Mutating an antibody Fv against a bacterial HIT family protein

Target sequence: MNEPDVPSYRSSTPQGSSAEECPFCRIPAHAMVAASEHGIALLDAFPITPGHTLVVPRIHVASLFELPPGVQSDLWRLVSRVRSVMAEDPRLDGFTVGVNDGIAAGQTVPHAHIHVVPRRTGDVPDPRGGVRWVVPDRAAYWER

Starting antibody: VH: EVQLQESGPSLVKPSQTLSLTCSVTGDSILRNSVSWIRKFPGNKLEYMGYIYYTGYTFYHPSLKSRISITRDTSKNQHYLQLSSVTTEDTATYYCANEELFYWGEGTLVTVSA VL: DIVLTQSPATLSVTPGDSVSLSCRASQSVNIFLHWYQQKSHESPRLLIKYATKLASGIPSRFSGSGSGTDFTLSINSVETEDFGMYFCQQGFIDPYTFGGGTKLEIK

The two are predicted to dock like this:
């Protein structure tokens, strides 16, 4: 499948009115890859792979886990829908899905967002470990 | 392969509750949503709602006061209930997977006195 | 709700003709537009997913195009088994909606 034909959403802060608006609270319709009752999917402004997508709640909250369980389920469904679209592209061989919850985990925008990162064979020399690499010194357990 | 099959009464009286079962076979049933769709006389299709594998439901706003979608994961079955039916609810009812790519055979339900 | 308008409502053709069916959305659905065929007394059969992707087992004479609000299903050299109803459906935002259908019939 070709890369989704949707515009990237970059620098969402309105010009000249408020310098402190959240980039995920006002996502214009043309930037949405998909949407649900409680969530919006959009391309990451700084993708680490082609098609790197974010799924965000419509409600402004810093932690995904502060959302009601039903809202969390709806967001996971939206993640599943985004992944299914990407999986139509035969060049993609896998997906890394994750959440940085809190400053210690590297969260820099205080509006919850789930990363959906499409992966291709060979995009890194050794993909083993996946999310373990967030702590590099402990990632490669197979070398011990 | 996913297979879906609707079952239930073909005739329901006005003001009663329409109850249908979707039986699902295949390796993805417990982790996938099931959607319900109906086709009216005159070929109009209406998406009614779904249940996700987590138990989360979405209902079409026009049906929200009358619809309930539930499941029994031990039986691989999903259930549609539509209360207070009228003759306007006469339709062929289908269950399908989340994306609507796989459909059951459909079952005609007539609402008549 | 996103309204999908299909045109024409009825299309009468001779086998061997090539045809195009239109679906217009009231607002952008990106590529989340799917096409189905439904013959009498059968359930809908997926033809095209995500505007352009041919579903498994569907003959190559079927194709889809478009994005955003304007979509087309094309059948190159209609065969006798192709007569029936054709529906578009958007899967972009809840609730999913369907077009009113195009009846493809023998002239």
């Amino acid at each position: 499948m070709n890369e989704p034909d949707v515009p990237s959403y970059r620098s969402s802060t309105p010009q000249g009115s408020s310098a402190e608006e959240c980039p995920f609270c006002r996502i214009p319709a043309h930037a949405m890859v998909a949407a649900s009752e409680h969530g919006i999917a959009l391309l990451d402004a700084f993708p680490i792979t082609p098609g790197h997508t974010l799924v965000v709640p419509r409600i402004h909250v810093a932690s995904l886990f502060e959302l009601p369980p039903g809202v969390q389920s709806d967001l996971w469904r939206l993640v599943s829908r985004v992944r299914s679209v990407m999986a139509e592209d035969p060049r993609l061989d896998g997906f890394t899905v994750g959440v940085n919850d809190g400053i210690a985990a590297g969260q820099t925008v205080p509006h919850a967002h789930i990363h959906v990162v499409p992966r291709r064979t060979g995009d890194v020399p050794d993909p083993r470990g996946g999310v373990r690499w967030v702590v590099p010194d402990r990632a490669a357990y197979w070398e011990r | 392969e996913v297979q879906l099959q609707e079952s239930g009464p073909s005739l329901v009286k006005p003001s009663q509750t329409l109850s249908l079962t979707c039986s699902v076979t295949g390796d993805s049933i417990l982790r996938n949503s099931v959607s319900w769709i109906r086709k009216f006389p005159g070929n109009k299709l209406e998406y009614m709602g779904y249940i996700y594998y987590t138990g989360y439901t979405f209902y079409h706003p026009s049906l929200k006061s009358r619809i309930s979608i539930t499941r029994d994961t031990s039986k691989n079955q999903h259930y549609l209930q539509l209360s207070s039916v009228t003759t306007e609810d006469t339709a062929t009812y289908y269950c399908a997977n989340e994306e609507l790519f796989y459909w059951g055979e459909g079952t005609l339900v007539t609402v008549s006195a | 709700d996103i309204v999908l308008t299909q045109s024409p409502a009825t299309l009468s053709v001779t086998p061997g003709d090539s045809v195009s069916l239109s679906c217009r959305a009231s607002q952008s659905v990106n590529i989340f537009l799917h096409w189905y065929q439904q013959k009498s007394h059968e359930s809908p059969r997926l033809l095209i997913k995500y505007a352009t992707k041919l579903a498994s087992g569907i003959p190559s004479r079927f194709s889809g195009s478009g994005s955003g609000t304007d979509f087309t299903l094309s059948i190159n050299s209609v065969e006798t088994e192709d007569f029936g109803m054709y529906f578009c459906q958007q899967g972009f935002i809840d609730p999913y909606t369907f077009g009113g259908g195009t009846k493809l019939e023998i002239k």

The site combined a helical stretch of the target, from G70 to E88, with a strand and its flanking loops, from M32 to H38. Target R77 and R81 offered positive charge, E37, D74 and E88 negative charge, and V33, A34 and V85 a nonpolar patch. Residues are numbered sequentially along each chain. All structures and binding changes described here came from computer prediction, not from experiment.

1. Light-chain F92->L and Y96->H, both in CDR-L3, sharply lowered predicted affinity. F92 had covered target M32, V33 and A34, while Y96 had hydrogen-bonded to target R77 and R81. The smaller side chains may have fallen short of these partners, but the variant could not be placed reliably, and neither mutation could be blamed alone.

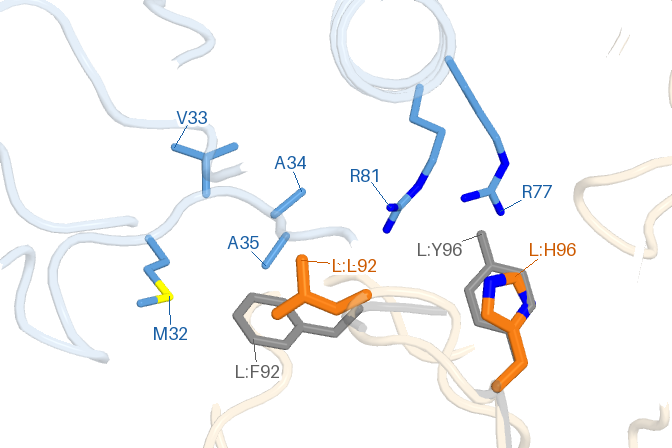
Light-chain F92->L and Y96->H overlaid on the earlier pose near target M32 to A35, R77 and R81, with old side chains gray, new ones orange and target residues blue. In every panel, a dashed line is a polar contact in that particular model; the description keeps to bonds found in a majority of the models.

2. With heavy-chain Y56->T in CDR-H2, the modelled interaction became much weaker. The tyrosine had lain across target G70, S73 and D74 and hydrogen-bonded to E37 and H38. Threonine keeps a hydroxyl but probably could not span helix and loop, and no dependable binding arrangement emerged.

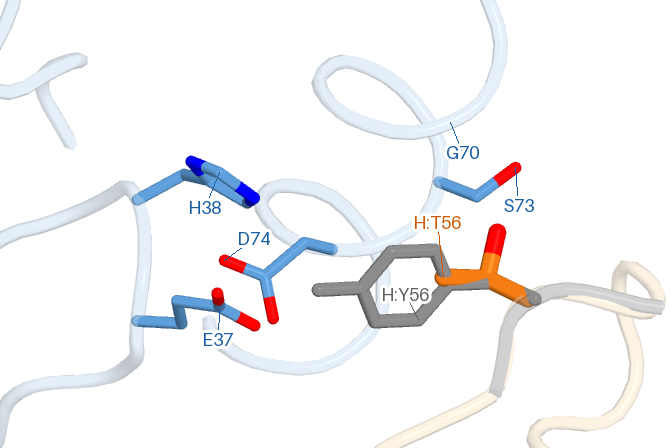
Heavy-chain Y56->T overlaid on the earlier pose near target E37, H38, G70, S73 and D74.

3. Heavy-chain F58->L, also in CDR-H2, caused a large fall in predicted affinity. The phenylalanine had only grazed target E37, so its contacts did not explain why the variant's position on the target became uncertain.

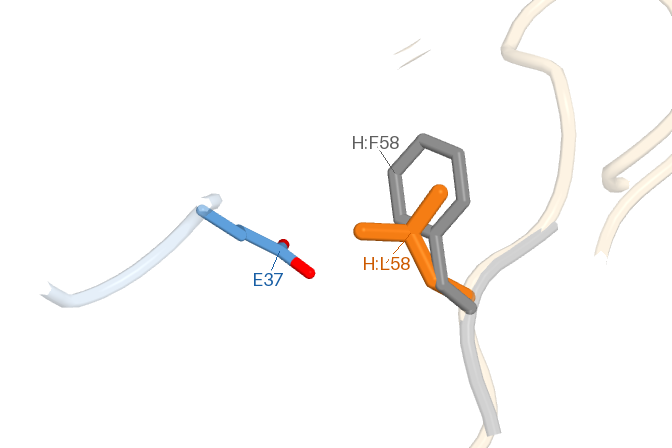
Heavy-chain F58->L overlaid on the earlier pose beside target E37.

4. Predicted affinity rose with heavy-chain Y50->D and Y52->F in CDR-H2. Both tyrosines had rested against target R77, with Y50 also hydrogen-bonding to it. Now D50 formed a salt bridge with that arginine, and F52 spread over target W76, R77 and S80. Heavy-chain Y56 and F58 also met R77, and heavy-chain K64 paired with target E37, although heavy-chain T54 left target S73. A countercharge amid aromatic rings plausibly suited the arginine, but the mutations shared the credit. This became the best design so far.

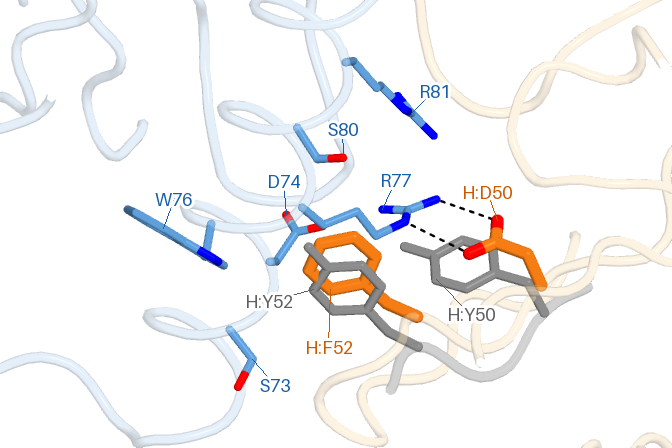
Heavy-chain Y50->D and Y52->F near target W76, R77, S80 and R81.

5. Light-chain G91->S in CDR-L3 strengthened the modelled interaction and was carried forward. The glycine had no consistent target contact at this stage, and serine only brushed target R81, while heavy-chain E98 gained a hydrogen bond to target S80. Serine may have steadied the loop, but the contacts offered little explanation.

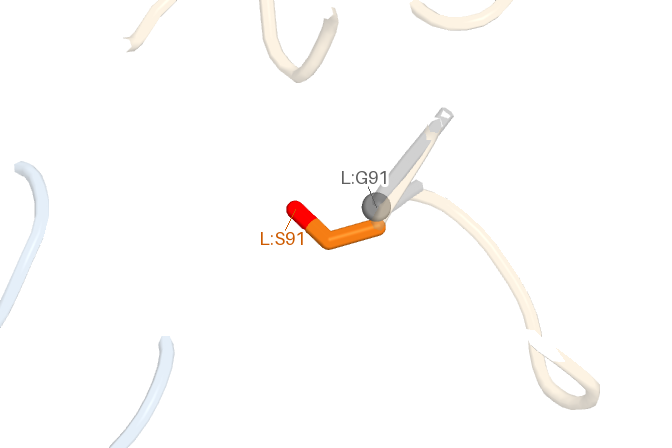
Light-chain G91->S, with no target residue near enough to be drawn.

6. Combining heavy-chain F52->W in CDR-H2 with light-chain D94->W in CDR-L3 made predicted affinity fall steeply. D94, though close to the like-charged target D74, had formed salt bridges with target R77 and R81. Losing that charge, crowding the helix where F52 had fitted, or both could explain why the model found no reliable placement.

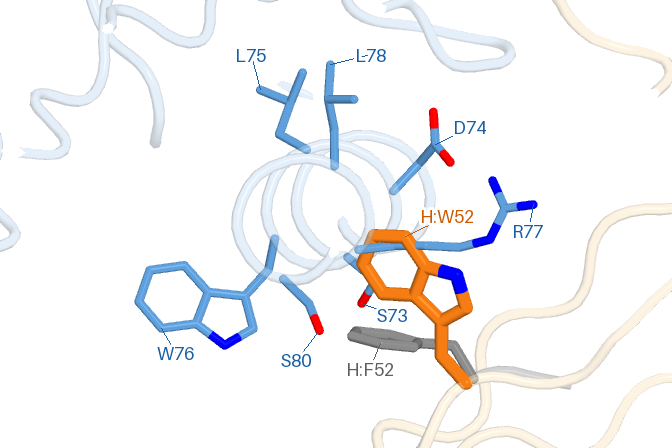
Heavy-chain F52->W overlaid on the earlier pose near target S73, W76, R77 and S80.

7. Heavy-chain T54->Y in CDR-H2 and light-chain S91->E in CDR-L3 greatly weakened the modelled interaction. T54 had by then recovered its hydrogen bond to target S73, and S91 lay at the edge of target R81. Either larger side chain may have lacked room, even with an arginine near the glutamate, but the complex was too uncertain to tell.

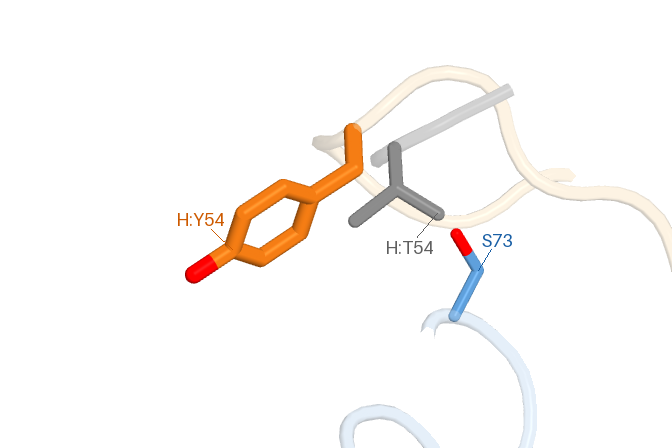
Heavy-chain T54->Y beside target S73.

8. Predicted affinity dropped sharply for heavy-chain D50->H in CDR-H2 with light-chain I31->V in CDR-L1. Histidine touched and hydrogen-bonded to target R77 but gave up the salt bridge, and heavy-chain E98 paired with the arginine instead. The valine, like the isoleucine, only skimmed target V85. The lost charge was the likelier cause, though it was not isolated here.

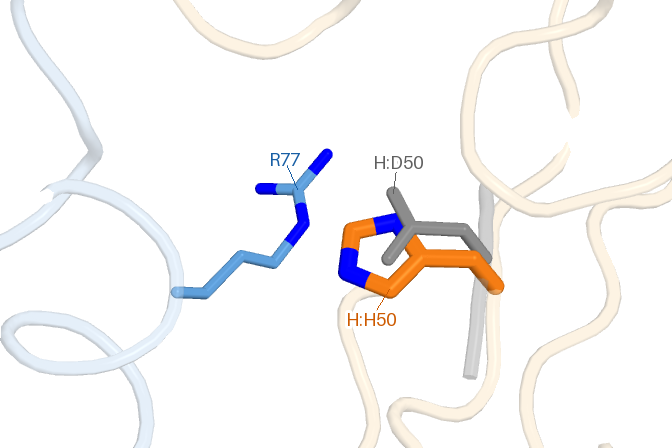
Heavy-chain D50->H beside target R77.

9. Heavy-chain D50->G, made alone, left the modelled interaction far weaker. Glycine made no lasting target contact in place of the salt bridge to R77. Heavy-chain Y53 also slipped from target W76, and heavy-chain Y56 lost its links to target E37 and H38. The aspartate thus appeared to hold the arginine and help position the rest of CDR-H2.

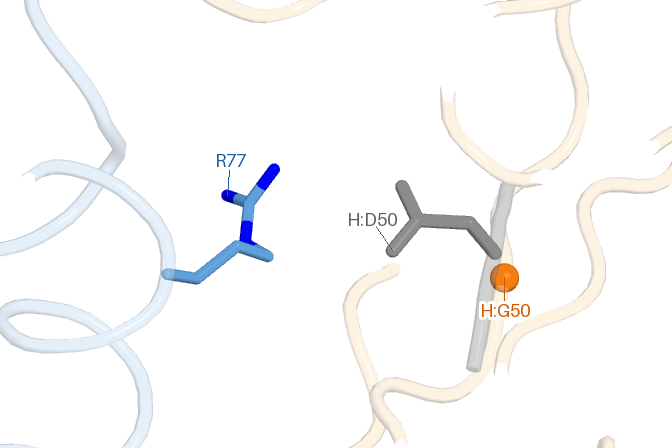
Heavy-chain D50->G beside target R77.

10. Light-chain I93->D in CDR-L3 raised predicted affinity. Isoleucine had made only glancing contact with target M32 and A35, whereas aspartate settled against A35 and formed a salt bridge with target R58. Engaging another positive charge probably outweighed the loss of contact between heavy-chain Y56 and target H38. The variant became the best design so far.

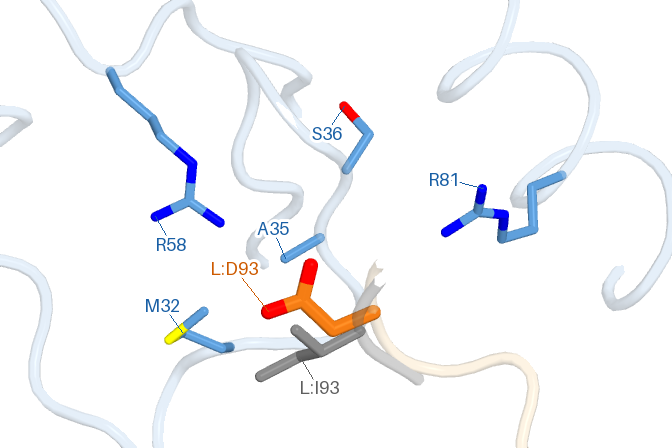
Light-chain I93->D near target M32, A35, S36, R58 and R81.

11. Heavy-chain Y53->E in CDR-H2 left predicted affinity about the same and was not kept. Tyrosine had leaned on and hydrogen-bonded to target W76, while glutamate found no steady partner. Either that contact contributed little, or closer contact between heavy-chain T54 and target S73 compensated.

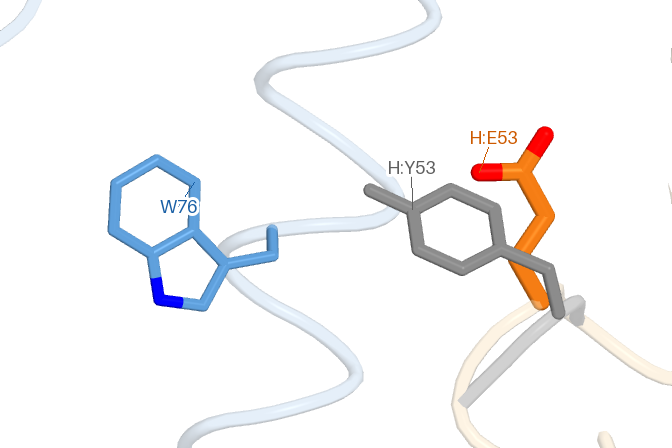
Heavy-chain Y53->E beside target W76.

12. The modelled interaction weakened greatly with light-chain Y50->D in CDR-L2. The ring had lain against target V85 and E88. Aspartate would remove that cover and bring a negative charge toward E88, which may explain why the antibody no longer had a well-defined position.

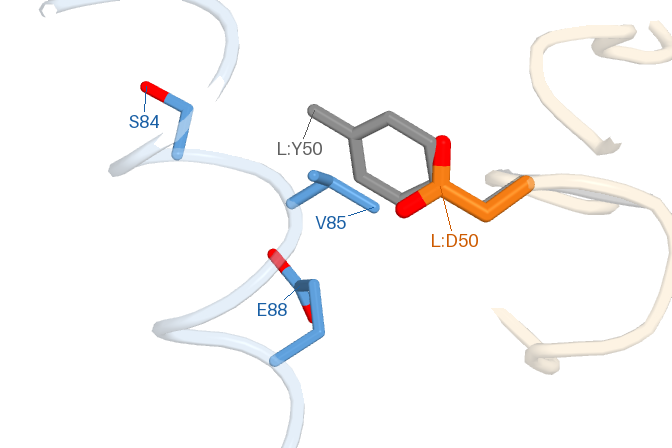
Light-chain Y50->D overlaid on the earlier pose near target S84, V85 and E88.

13. With heavy-chain F52->H in CDR-H2, predicted affinity held roughly level, so phenylalanine stayed. Histidine kept the contact with target R77, lost that with W76, and hydrogen-bonded to S80. Heavy-chain Y56 regained target H38, while heavy-chain Y53 lost its hydrogen bond to target W76. Polar bonding apparently made up for the smaller ring.

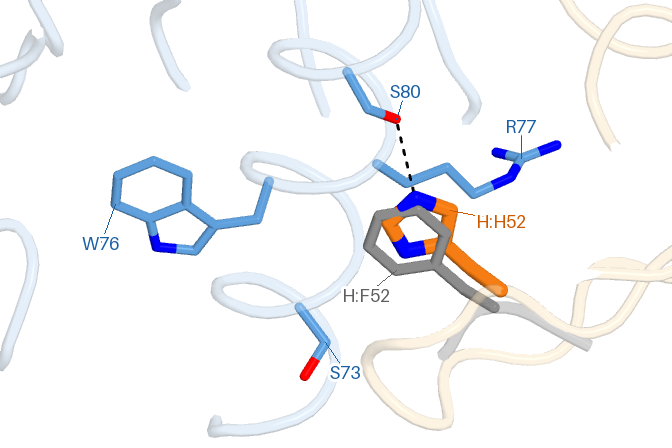
Heavy-chain F52->H near target S73, W76, R77 and S80.

14. Light-chain F32->Y in CDR-L1 and D93->Y in CDR-L3 produced a large fall in predicted affinity. Y32 retained the contacts with target V33, A34 and V85, reached R81, and hydrogen-bonded to the V33 backbone. Y93 still touched target A35 but could not form the salt bridge with R58. That loss may have mattered, though burying a new hydroxyl at position 32 could also have been costly.

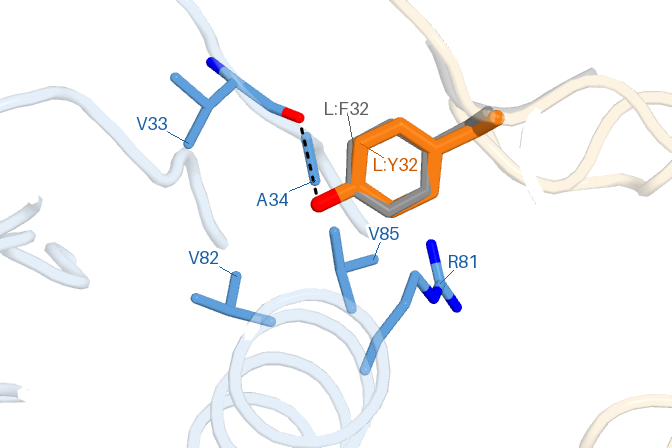
Light-chain F32->Y near target V33, A34, R81 and V85.

15. Heavy-chain D50->E in CDR-H2 hardly changed the modelled interaction and was not adopted. Glutamate preserved the salt bridge and lay against target R77, while heavy-chain E98 lost its hydrogen bond to target S80. Alongside the histidine and glycine variants, this suggested that charge mattered more here than exact length.

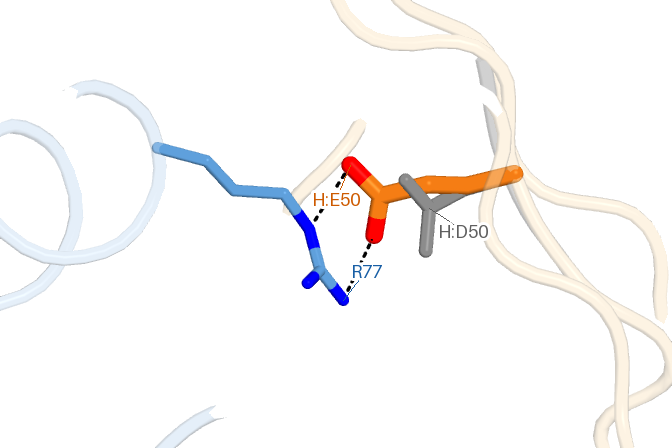
Heavy-chain D50->E beside target R77.

16. Predicted affinity was essentially unchanged by light-chain F92->R in CDR-L3, which was set aside. Arginine lost target V33 but still covered M32 and A34, kept the backbone hydrogen bond with A35, and added one from its backbone to R81. Light-chain D93 lost its salt bridge to target R58, so that pairing was evidently not indispensable. Position 92 seemed to need backbone pairing and a long side chain more than a ring.

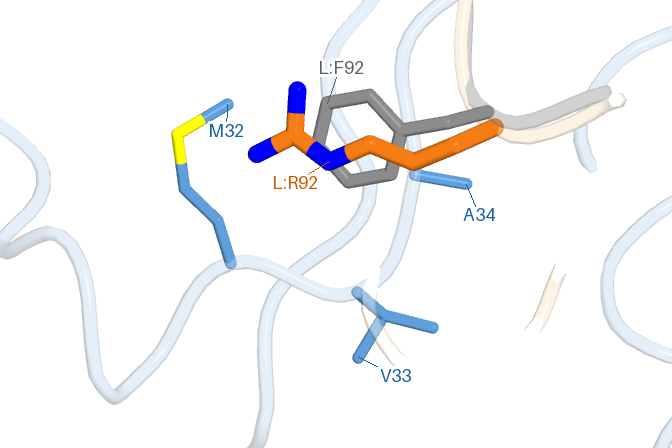
Light-chain F92->R near target M32, V33 and A34.

Variant 10 was the best design overall, carrying heavy-chain Y50->D and Y52->F and light-chain G91->S and I93->D. Its interface was modelled with confidence, and its predicted affinity was far above that of the starting antibody.

Final sequence: VH: EVQLQESGPSLVKPSQTLSLTCSVTGDSILRNSVSWIRKFPGNKLEYMGDIFYTGYTFYHPSLKSRISITRDTSKNQHYLQLSSVTTEDTATYYCANEELFYWGEGTLVTVSA VL: DIVLTQSPATLSVTPGDSVSLSCRASQSVNIFLHWYQQKSHESPRLLIKYATKLASGIPSRFSGSGSGTDFTLSINSVETEDFGMYFCQQSFDDPYTFGGGTKLEIK

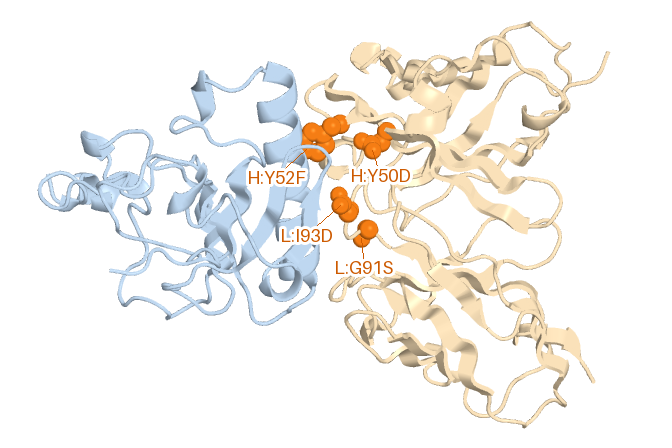
The final complex, with the target pale blue, the antibody pale orange and the side chains that differ from the start as orange spheres.

The predictions favored acidic side chains facing this target's arginines: aspartate or glutamate at heavy-chain 50 for R77, and aspartate at light-chain 93 for R58. Light-chain D94 and Y96 also engaged the arginines, though neither was tested alone. Around these charges, the predictions favored rings: phenylalanine or histidine at heavy-chain 52, tyrosine and phenylalanine at heavy-chain 56 and 58, and tyrosine at light-chain 50 over target V85 and E88. Light-chain 91 did best with serine, while heavy-chain 53 and light-chain 92 tolerated substitution. The changes to avoid were removing the charge at heavy-chain 50, replacing the rings at heavy-chain 56 or 58 with smaller side chains, placing an acid beside target E88 and, less certainly, adding bulk close to the target helix.